Interviewer: The target is a bacterial cold-shock protein: MATGTVKFFNDQKGFGFIKPEDGSNDVFVHRSNIETADQTLFDNQRVEFELGEGRKGPEAKNVRPL

The starting antibody Fv is: VH: EVKLVESGGGLVKPGGSLKLSCAASGFTFSDYNMSWVRQTPEKRLEWVATINYDGSKTYSLDSVKGRFTFFRDNARNTLYLQMSSLRSEDTAMYFCSRRDPGIGLAYWGQGTLVTVSS VL: DVLMTQTPLSLPVGLGDQASISCRSSQSLSAGEGNYRLEWYLQKPGQSPKLLIYKGSNRASGVPDRFSGSGSGTDFTLKISRVEAEDLGVYYCFQTLRRLATFGGGTKLEIK

Structure prediction before any mutation:
């Protein structure tokens, strides 16, 4: 489990990026991997996630608000 | 005009099955997450499930997992709830609702009544 | 699971009075930058619920400005500045921050 802060999330397109707390590169997140009832995130929201692989490279999985 | 119409409710014995439908019109159905919310006879509201826009994920109450199946047919603009192993606690008015991202449950149907009684 | 507690359970008010309804959550509903995953709904007699307030304080489309939401963290308040007869019904708070969404138990607004 990693932690990070949402850099931005575009509700209409259903994706965004997370800035990991450990200083590693920003990580892509798709709304299908957001574990909330409305599958959305807000800018600067703290989250926990697992780093995984998507079709287009690294992707945040099991994204949950902290 | 956004319109949601539930159907398929009725009287059923404990252990029985029932399939609810929610017909959607007036918007691009495949763009929106949809939720089922039920209202008990005591007038408590209970969120039951949310199914995402393409049907690939569903989040639901633990008490209905294994008994309720949620799915959608985006070609027919219809949301479904297949219920099985029904219990008296499932007695409620069942509403479908459209979740507007970053807003909430902005549109609701009129509900369909499910009564589970011996 | 996030427990949502509403007070009071019943709220009798006179027409034109201010009404205040409290909702408390067992966990913070903060979602960054002052955003809260807290919504308010009104169910009038014989009708489906209607969205009033989202993100803790934003009025939904068509909601009169006499309705206002405030609060932060775990404590939220819905106020009606001048109660009208059409405001009768049951008010519910609702959170969607976590995987399982939960409603409060409801507050019945009664005109006296």
């Amino acid at each position: 489990m990693a932690t990070g802060t949402v850099k931005f999330f575009n509700d209409q397109k259903g994706f965004g990026f997370i800035k990991p707390e450990d200083g590693s590169n920003d990580v892509f997140v798709h709304r299908s991997n957001i574990e909330t009832a409305d599958q959305t995130l807000f800018d600067n929201q703290r989250v926990e996630f697992e780093l995984g692989e998507g079709r287009k490279g690294p992707e945040a999985k099991n994204v949950r608000p902290l | 005009e956004v319109k949601l119409v539930e159907s398929g409710g009725g009287l059923v014995k404990p252990g029985g099955s029932l399939k609810l439908s929610c017909a959607a019109s007036g918007f691009t159905f495949s763009d929106y997450n949809m939720s089922w919310v039920r209202q008990t006879p005591e007038k408590r509201l209970e969120w039951v499930a949310t199914i995402n826009y393409d049907g690939s994920k569903t989040y639901s109450l633990d008490s209905v997992k294994g008994r309720f199946t949620f799915f959608r047919d985006n070609a027919r603009n219809t949301l479904y709830l297949q219920m099985s192993s029904l219990r008296s606690e499932d007695t409620a008015m069942y509403f479908c609702s459209r979740r507007d991202p970053g807003i909430g449950l902005a549109y609701w149907g009129q509900g369909t009544l499910v009564t589970v009684s011996s | 699971d996030v427990l949502m507690t509403q007070t009071p359970l019943s709220l009798p008010v006179g027409l034109g009075d201010q009404a205040s309804i409290s909702c408390r959550s067992s966990q913070s509903l903060s979602a960054g930058e002052g955003n809260y995953r807290l919504e308010w709904y009104l169910q009038k007699p014989g009708q489906s619920p209607k969205l009033l307030i989202y993100k803790g304080s934003n009025r939904a489309s068509g909601v009169p400005d006499r309705f206002s939401g405030s609060g932060s963290g775990t404590d939220f308040t819905l106020k009606i500045s001048r109660v009208e007869a059409e405001d009768l019904g049951v008010y519910y708070c609702f959170q969607t921050l976590r995987r399982l969404a939960t409603f409060g138990g409801g507050t019945k607004l009664e005109i006296k």

Where do they meet?

Designer: Mainly along the target's stretch from His30 to Gln45, including loop residues Asp38 and Phe42, plus Asp11 and Pro65. All structures and binding effects here are computed, not measured. Antibody residues carry H: or L: for heavy or light chain, target residues have no prefix, and each chain is numbered sequentially.

Interviewer: What do L:Gly32→Thr, L:Arg37→Asn and L:Arg99→Val do?

Designer: Predicted binding is greatly improved. L:Thr32 in CDR-L1 rests against Asn44 and Gln45, where glycine only grazed Asp43. L:Val99 in CDR-L3 keeps Glu35 and adds Thr36, while L:Asn37 keeps Phe42 but gives up a salt bridge to Asp38. Added packing may outweigh that loss. All three carry forward.

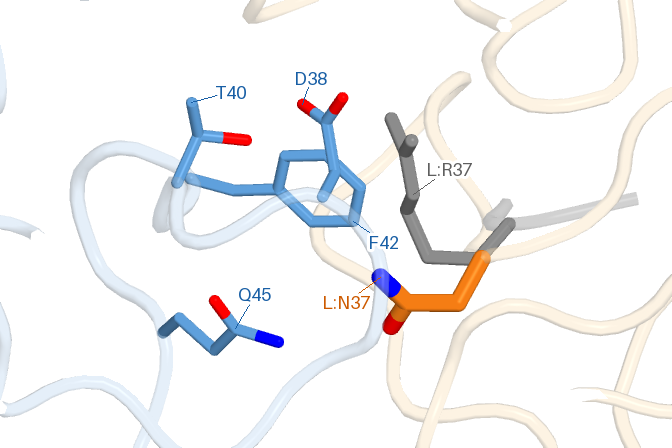
L:Arg37→Asn near Asp38 and Phe42, with the old side chain gray, the new orange and target residues blue. Each close-up shows one of several predicted models, with close polar atoms joined by dashes; the text counts only contacts that most of the models share.

Interviewer: And H:Pro101→Asp, L:Leu97→Thr and L:Val99→His?

Designer: They sharply reduce predicted binding. The original nonpolar residues touch Arg31, Pro65, Glu35 and Thr36. Polar replacements may suit these spots poorly, but the mutant cannot be placed reliably.

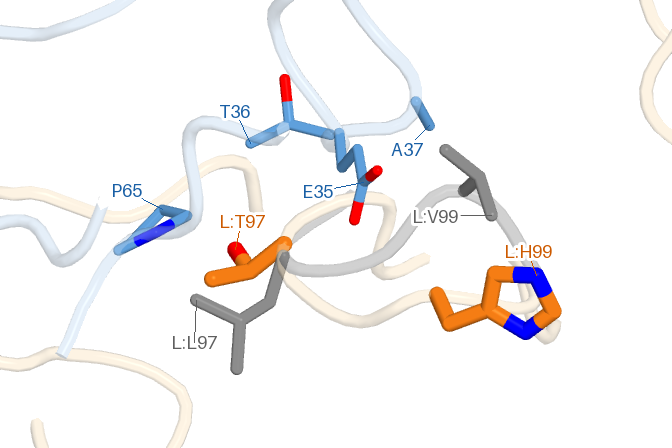
L:Val99→His and L:Leu97→Thr, overlaid on the earlier pose, near Glu35, Thr36 and Pro65.

Interviewer: What about H:Asp100→Ser, L:Thr32→Ile and L:Asn35→Leu?

Designer: Predicted binding is essentially unchanged, so none is kept. L:Ile32 adds contact with Phe42, and L:Leu35 retains it. Losing L:Asn37's packing and L:Lys55's salt bridge to Asp11 may offset the gain.

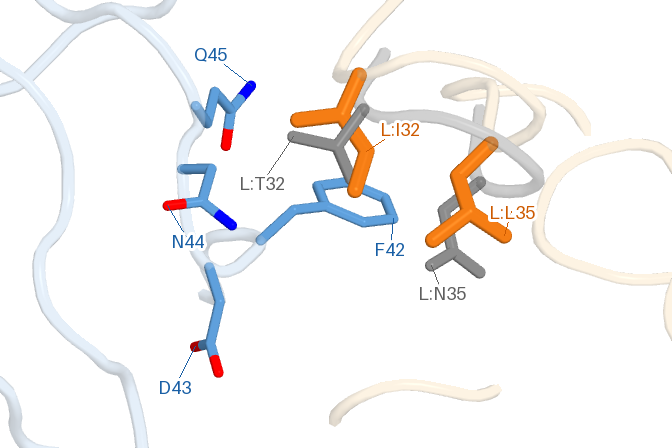
L:Thr32→Ile and L:Asn35→Leu near Phe42, Asn44 and Gln45.

Interviewer: H:Gly102→His with L:Arg98→Ile?

Designer: Predicted binding is reduced. In CDR-H3, histidine adds hydrogen bonds to Asp11, Thr40 and Leu41. However, L:Ile98 lacks arginine's bond to the Pro65 backbone, and the Asp11 salt bridge disappears, perhaps costing more.

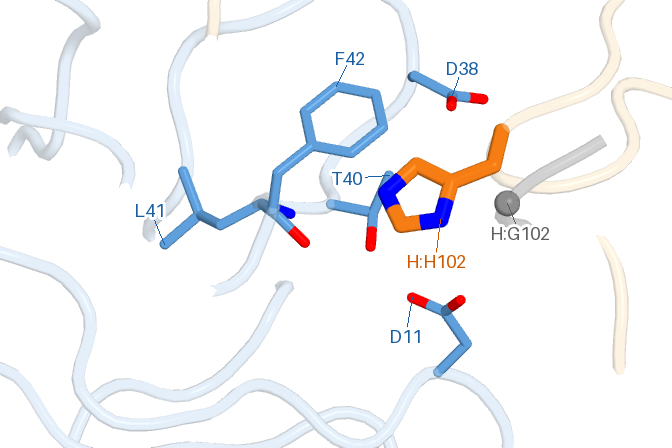
H:Gly102→His near Asp11, Thr40 and Leu41.

Interviewer: How do H:Asp100→Arg, L:Asn37→Ala and L:Arg98→Tyr fare?

Designer: Predicted binding is greatly reduced. These remove side chains that touch Phe42 and bond to Pro65, but with no dependable model of the complex, the cause stays open.

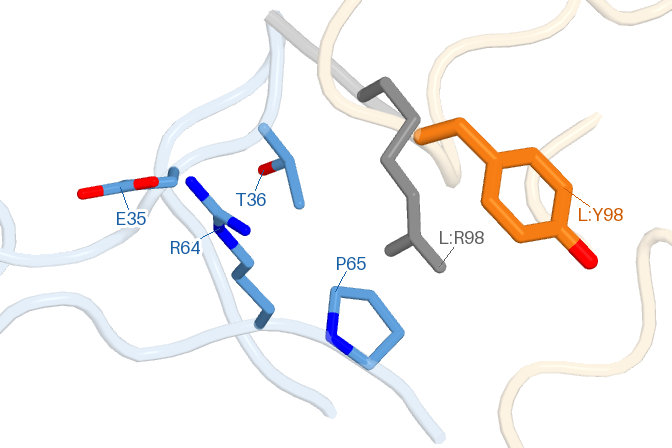
L:Arg98→Tyr near Arg64 and Pro65.

Interviewer: And H:Asn52→Phe, H:Lys57→Glu and L:Tyr36→Met?

Designer: This mutant has reduced predicted binding. In CDR-H2, H:Phe52 lies against Gln39, but H:Glu57 loses lysine's hydrogen bond to the Ser32 backbone, which a carboxylate cannot donate. L:Met36, like the tyrosine, only brushes Phe42.

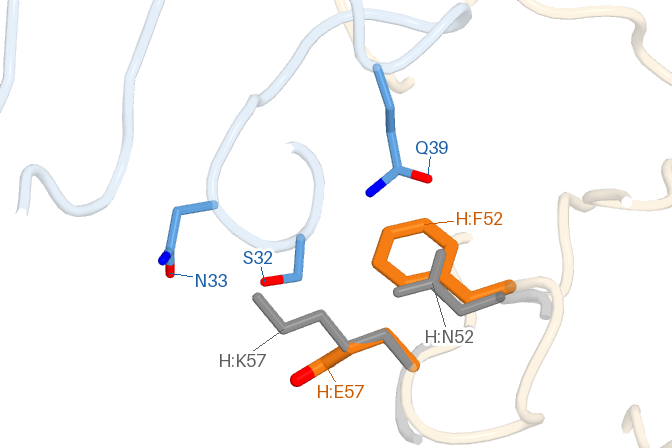
H:Asn52→Phe and H:Lys57→Glu near Ser32 and Gln39.

Interviewer: What about L:Ser30→Ile with L:Asn37→Tyr?

Designer: Predicted binding is improved, and both join the best design so far. Tyrosine keeps Phe42, reaches Thr36 and Pro65, and hydrogen-bonds to Gln45. Its broad ring plausibly compensates for two lost bonds, from L:Ser30 to Leu66 and from L:Arg98 to Pro65.

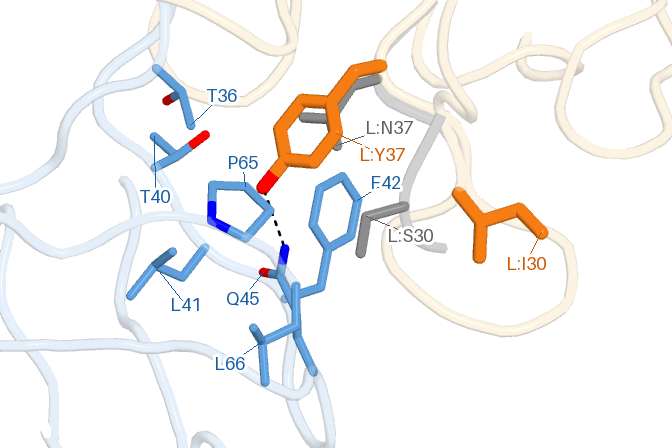
L:Asn37→Tyr and L:Ser30→Ile near Phe42, Gln45, Pro65 and Leu66.

Interviewer: H:Gly104→Ala, L:Ile30→Ser and L:Leu100→Ile?

Designer: They improve predicted binding and carry forward. None contacts the target steadily, before or after, so the effect may be indirect. L:Tyr37 gains Asp38 packing and a bond to the Thr40 backbone, and L:Ala31 reaches Gln45, although CDR-H3 loses a salt bridge and a hydrogen bond to Asp38.

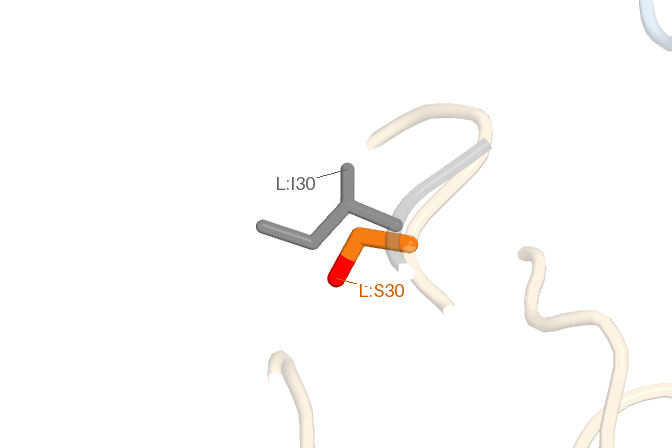
A close-up of L:Ile30→Ser.

Interviewer: What happens with L:Ala31→Ile and L:Tyr37→Phe?

Designer: Predicted binding is strongly reduced. L:Ile31 touches the same residues as alanine, but phenylalanine, lacking the hydroxyl, loses the bonds to Thr40 and Gln45. That suggests the hydroxyl matters, though isoleucine may share the blame.

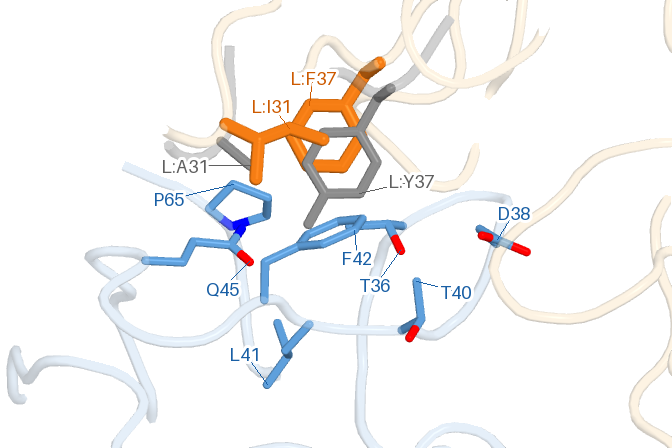
L:Tyr37→Phe and L:Ala31→Ile near Thr40, Phe42 and Gln45.

Interviewer: And L:Asn35→Asp, L:Thr96→Lys and L:Leu97→Thr?

Designer: A large reduction in predicted binding follows. L:Lys96 forms a salt bridge with Asp38 but loses threonine's backbone bond and packing with Ala37. L:Thr97 hardly reaches Pro65, while L:Asp35 stays against Phe42. Close fit seems to matter more here than charge pairing.

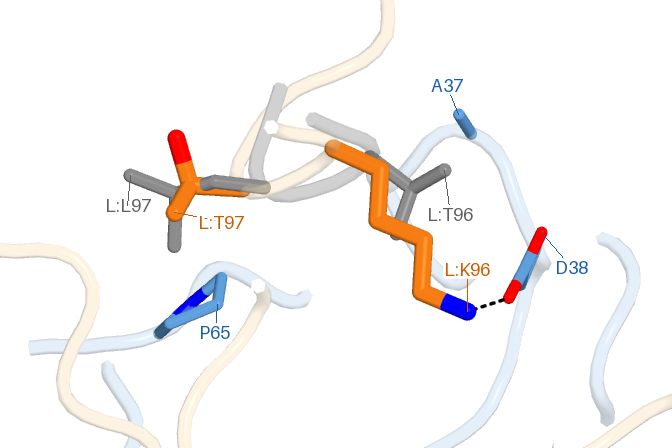
L:Thr96→Lys and L:Leu97→Thr near Ala37, Asp38 and Pro65.

Interviewer: H:Tyr59→Leu with L:Thr32→Leu?

Designer: Predicted binding is greatly reduced. Either residue at H:59 makes only glancing contact, but L:Leu32 loses the packing against Asn44 and Gln45. Branching near the backbone, as in threonine or isoleucine, may fit better.

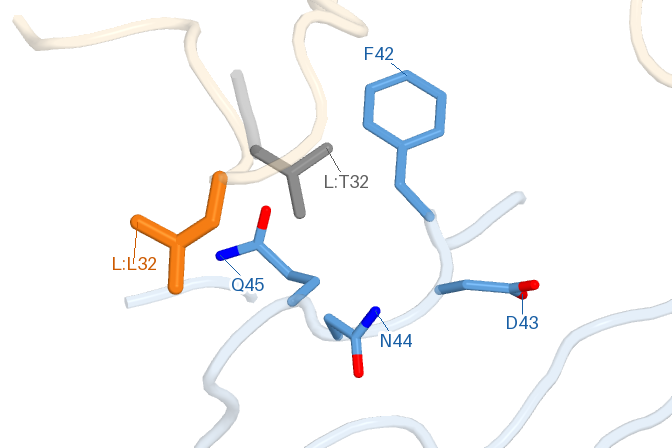
L:Thr32→Leu near Asn44 and Gln45.

Interviewer: How about H:Tyr53→Trp, L:Tyr37→Leu and L:Thr96→Asp?

Designer: They greatly reduce predicted binding, and no trustworthy arrangement emerges. H:Tyr53 had rested on His30 and Arg31. Removing the L:Tyr37 ring and putting an acid beside Asp38 are possible causes.

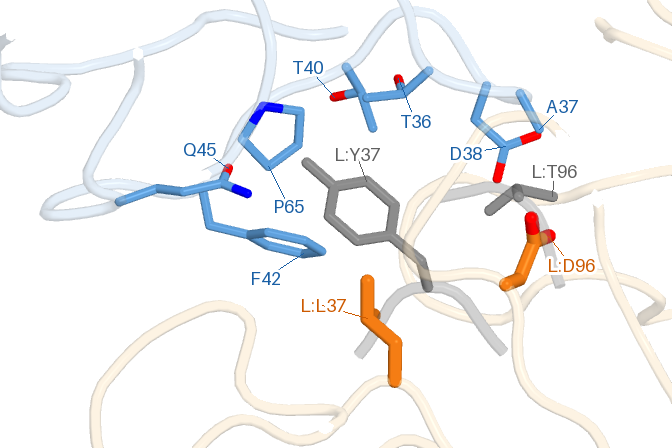
L:Tyr37→Leu and L:Thr96→Asp near Ala37, Asp38 and Phe42.

Interviewer: And H:Asn52→Gln, H:Gly102→Lys and L:Ala31→Ile?

Designer: Predicted binding is reduced. H:Gln52 and L:Ile31 preserve existing contacts, and H:Lys102 adds packing and a salt bridge to Asp11, which glycine only skims. Yet heavy-chain contacts with His30, Arg31 and Asn33 are lost, perhaps because added bulk shifts the fit.

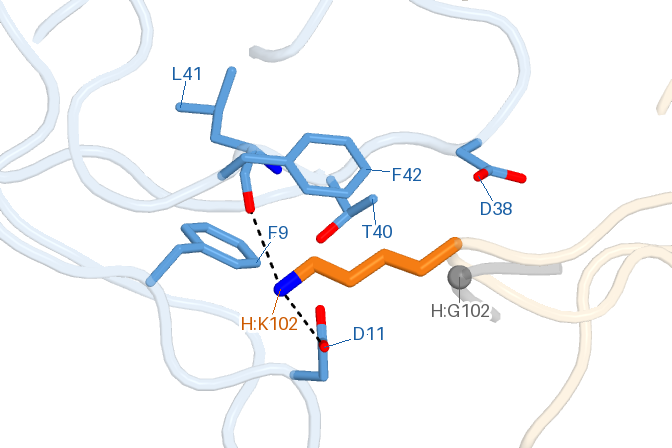
H:Gly102→Lys near Asp11, Thr40 and Phe42, with the old binder overlaid on the new pose.

Interviewer: What do H:Pro101→Tyr, L:Thr96→Arg and L:Leu97→His give?

Designer: Much reduced predicted binding. H:Tyr101 gains a hydrogen bond to Arg31, and L:His97 keeps Pro65. But L:Arg96, like lysine, trades the Ala37 backbone bond for an Asp38 salt bridge, apparently a poor exchange.

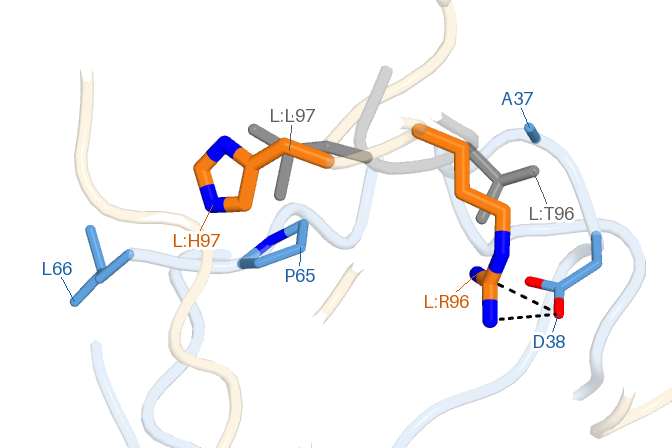
L:Thr96→Arg and L:Leu97→His near Ala37, Asp38 and Pro65.

Interviewer: H:Lys57→Asn, H:Pro101→Gly and L:Thr32→Ser?

Designer: Predicted binding is sharply reduced. H:Asn57 loses the bonds to Ser32 and Asn33, and L:Ser32 swaps its packing for a bond to the Asp43 backbone. H:Gly101 remains marginal, while H:Tyr53 leaves His30 and Arg31. Both ends of the site appear to loosen.

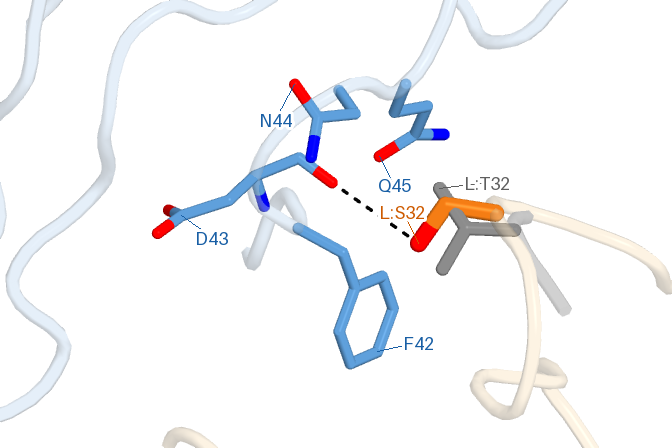
L:Thr32→Ser near Asp43, Asn44 and Gln45.

Interviewer: And H:Gly102→Asp, L:Thr32→Ser and L:Arg98→Lys?

Designer: These substitutions reduce predicted binding. L:Lys98 keeps the Ala37 backbone bond, but serine again loses threonine's packing, and H:Asp102 sits against Asp11, where like charges may repel.

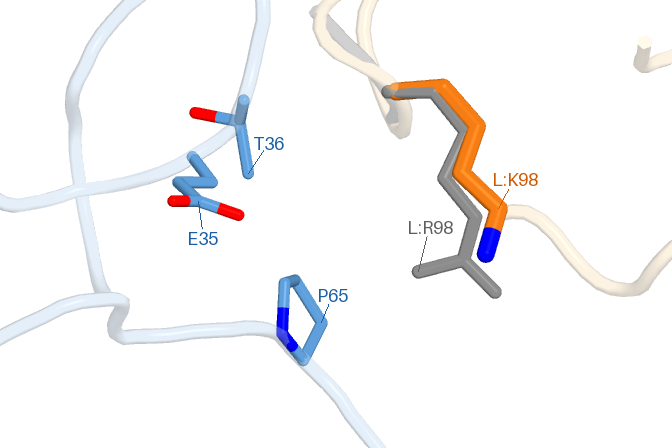
L:Arg98→Lys near Glu35, Thr36 and Pro65.

Interviewer: What about L:Thr32→Ile, L:Lys55→His and L:Val99→Leu?

Designer: Predicted binding is about unchanged, so the best design so far stands. L:Ile32 exchanges Asn44 for Phe42, L:His55 keeps Phe42 without the Asp11 salt bridge, and L:Leu99 holds only Glu35. That salt bridge therefore seems dispensable.

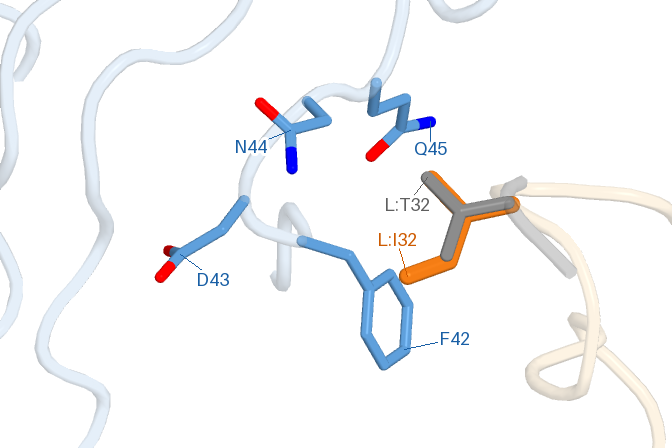
L:Thr32→Ile near Phe42, Asn44 and Gln45.

Interviewer: Which design is best overall?

Designer: The one carrying H:Gly104→Ala, L:Gly32→Thr, L:Arg37→Tyr, L:Arg99→Val and L:Leu100→Ile. Its predicted binding is greatly improved over the start, and its interface is modelled with confidence.

Its sequence is: VH: EVKLVESGGGLVKPGGSLKLSCAASGFTFSDYNMSWVRQTPEKRLEWVATINYDGSKTYSLDSVKGRFTFFRDNARNTLYLQMSSLRSEDTAMYFCSRRDPGIALAYWGQGTLVTVSS VL: DVLMTQTPLSLPVGLGDQASISCRSSQSLSATEGNYYLEWYLQKPGQSPKLLIYKGSNRASGVPDRFSGSGSGTDFTLKISRVEAEDLGVYYCFQTLRVIATFGGGTKLEIK

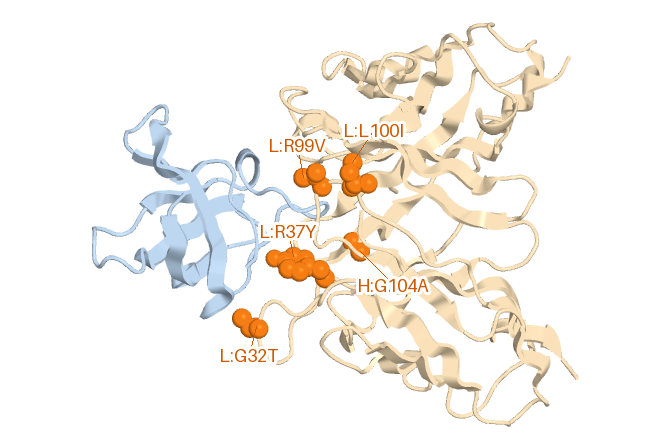
The final complex, with the target pale blue, the binder pale orange and side chains that differ from the start as orange spheres.

Interviewer: What does this target want from a binder?

Designer: Substitutions come in groups here, so individual preferences are inferred. The predictions favor tyrosine at L:37, with its ring against Phe42 and Pro65 and its hydroxyl bonding to Thr40 and Gln45. Nearby, they favor alanine at L:31 and threonine or isoleucine at L:32. In CDR-L3, they favor L:Thr96 and L:Arg98 pairing with the Ala37 backbone, with nonpolar side chains at L:97 and L:99. H:Tyr53 and H:Lys57 hold the stretch from His30 to Asn33.

They disfavor long cationic side chains at L:96, serine or leucine at L:32, and replacing H:Gly102. Although the site is rich in acidic residues, a new salt bridge does not by itself improve predicted binding, and close packing with intact hydrogen bonds appears to count for more.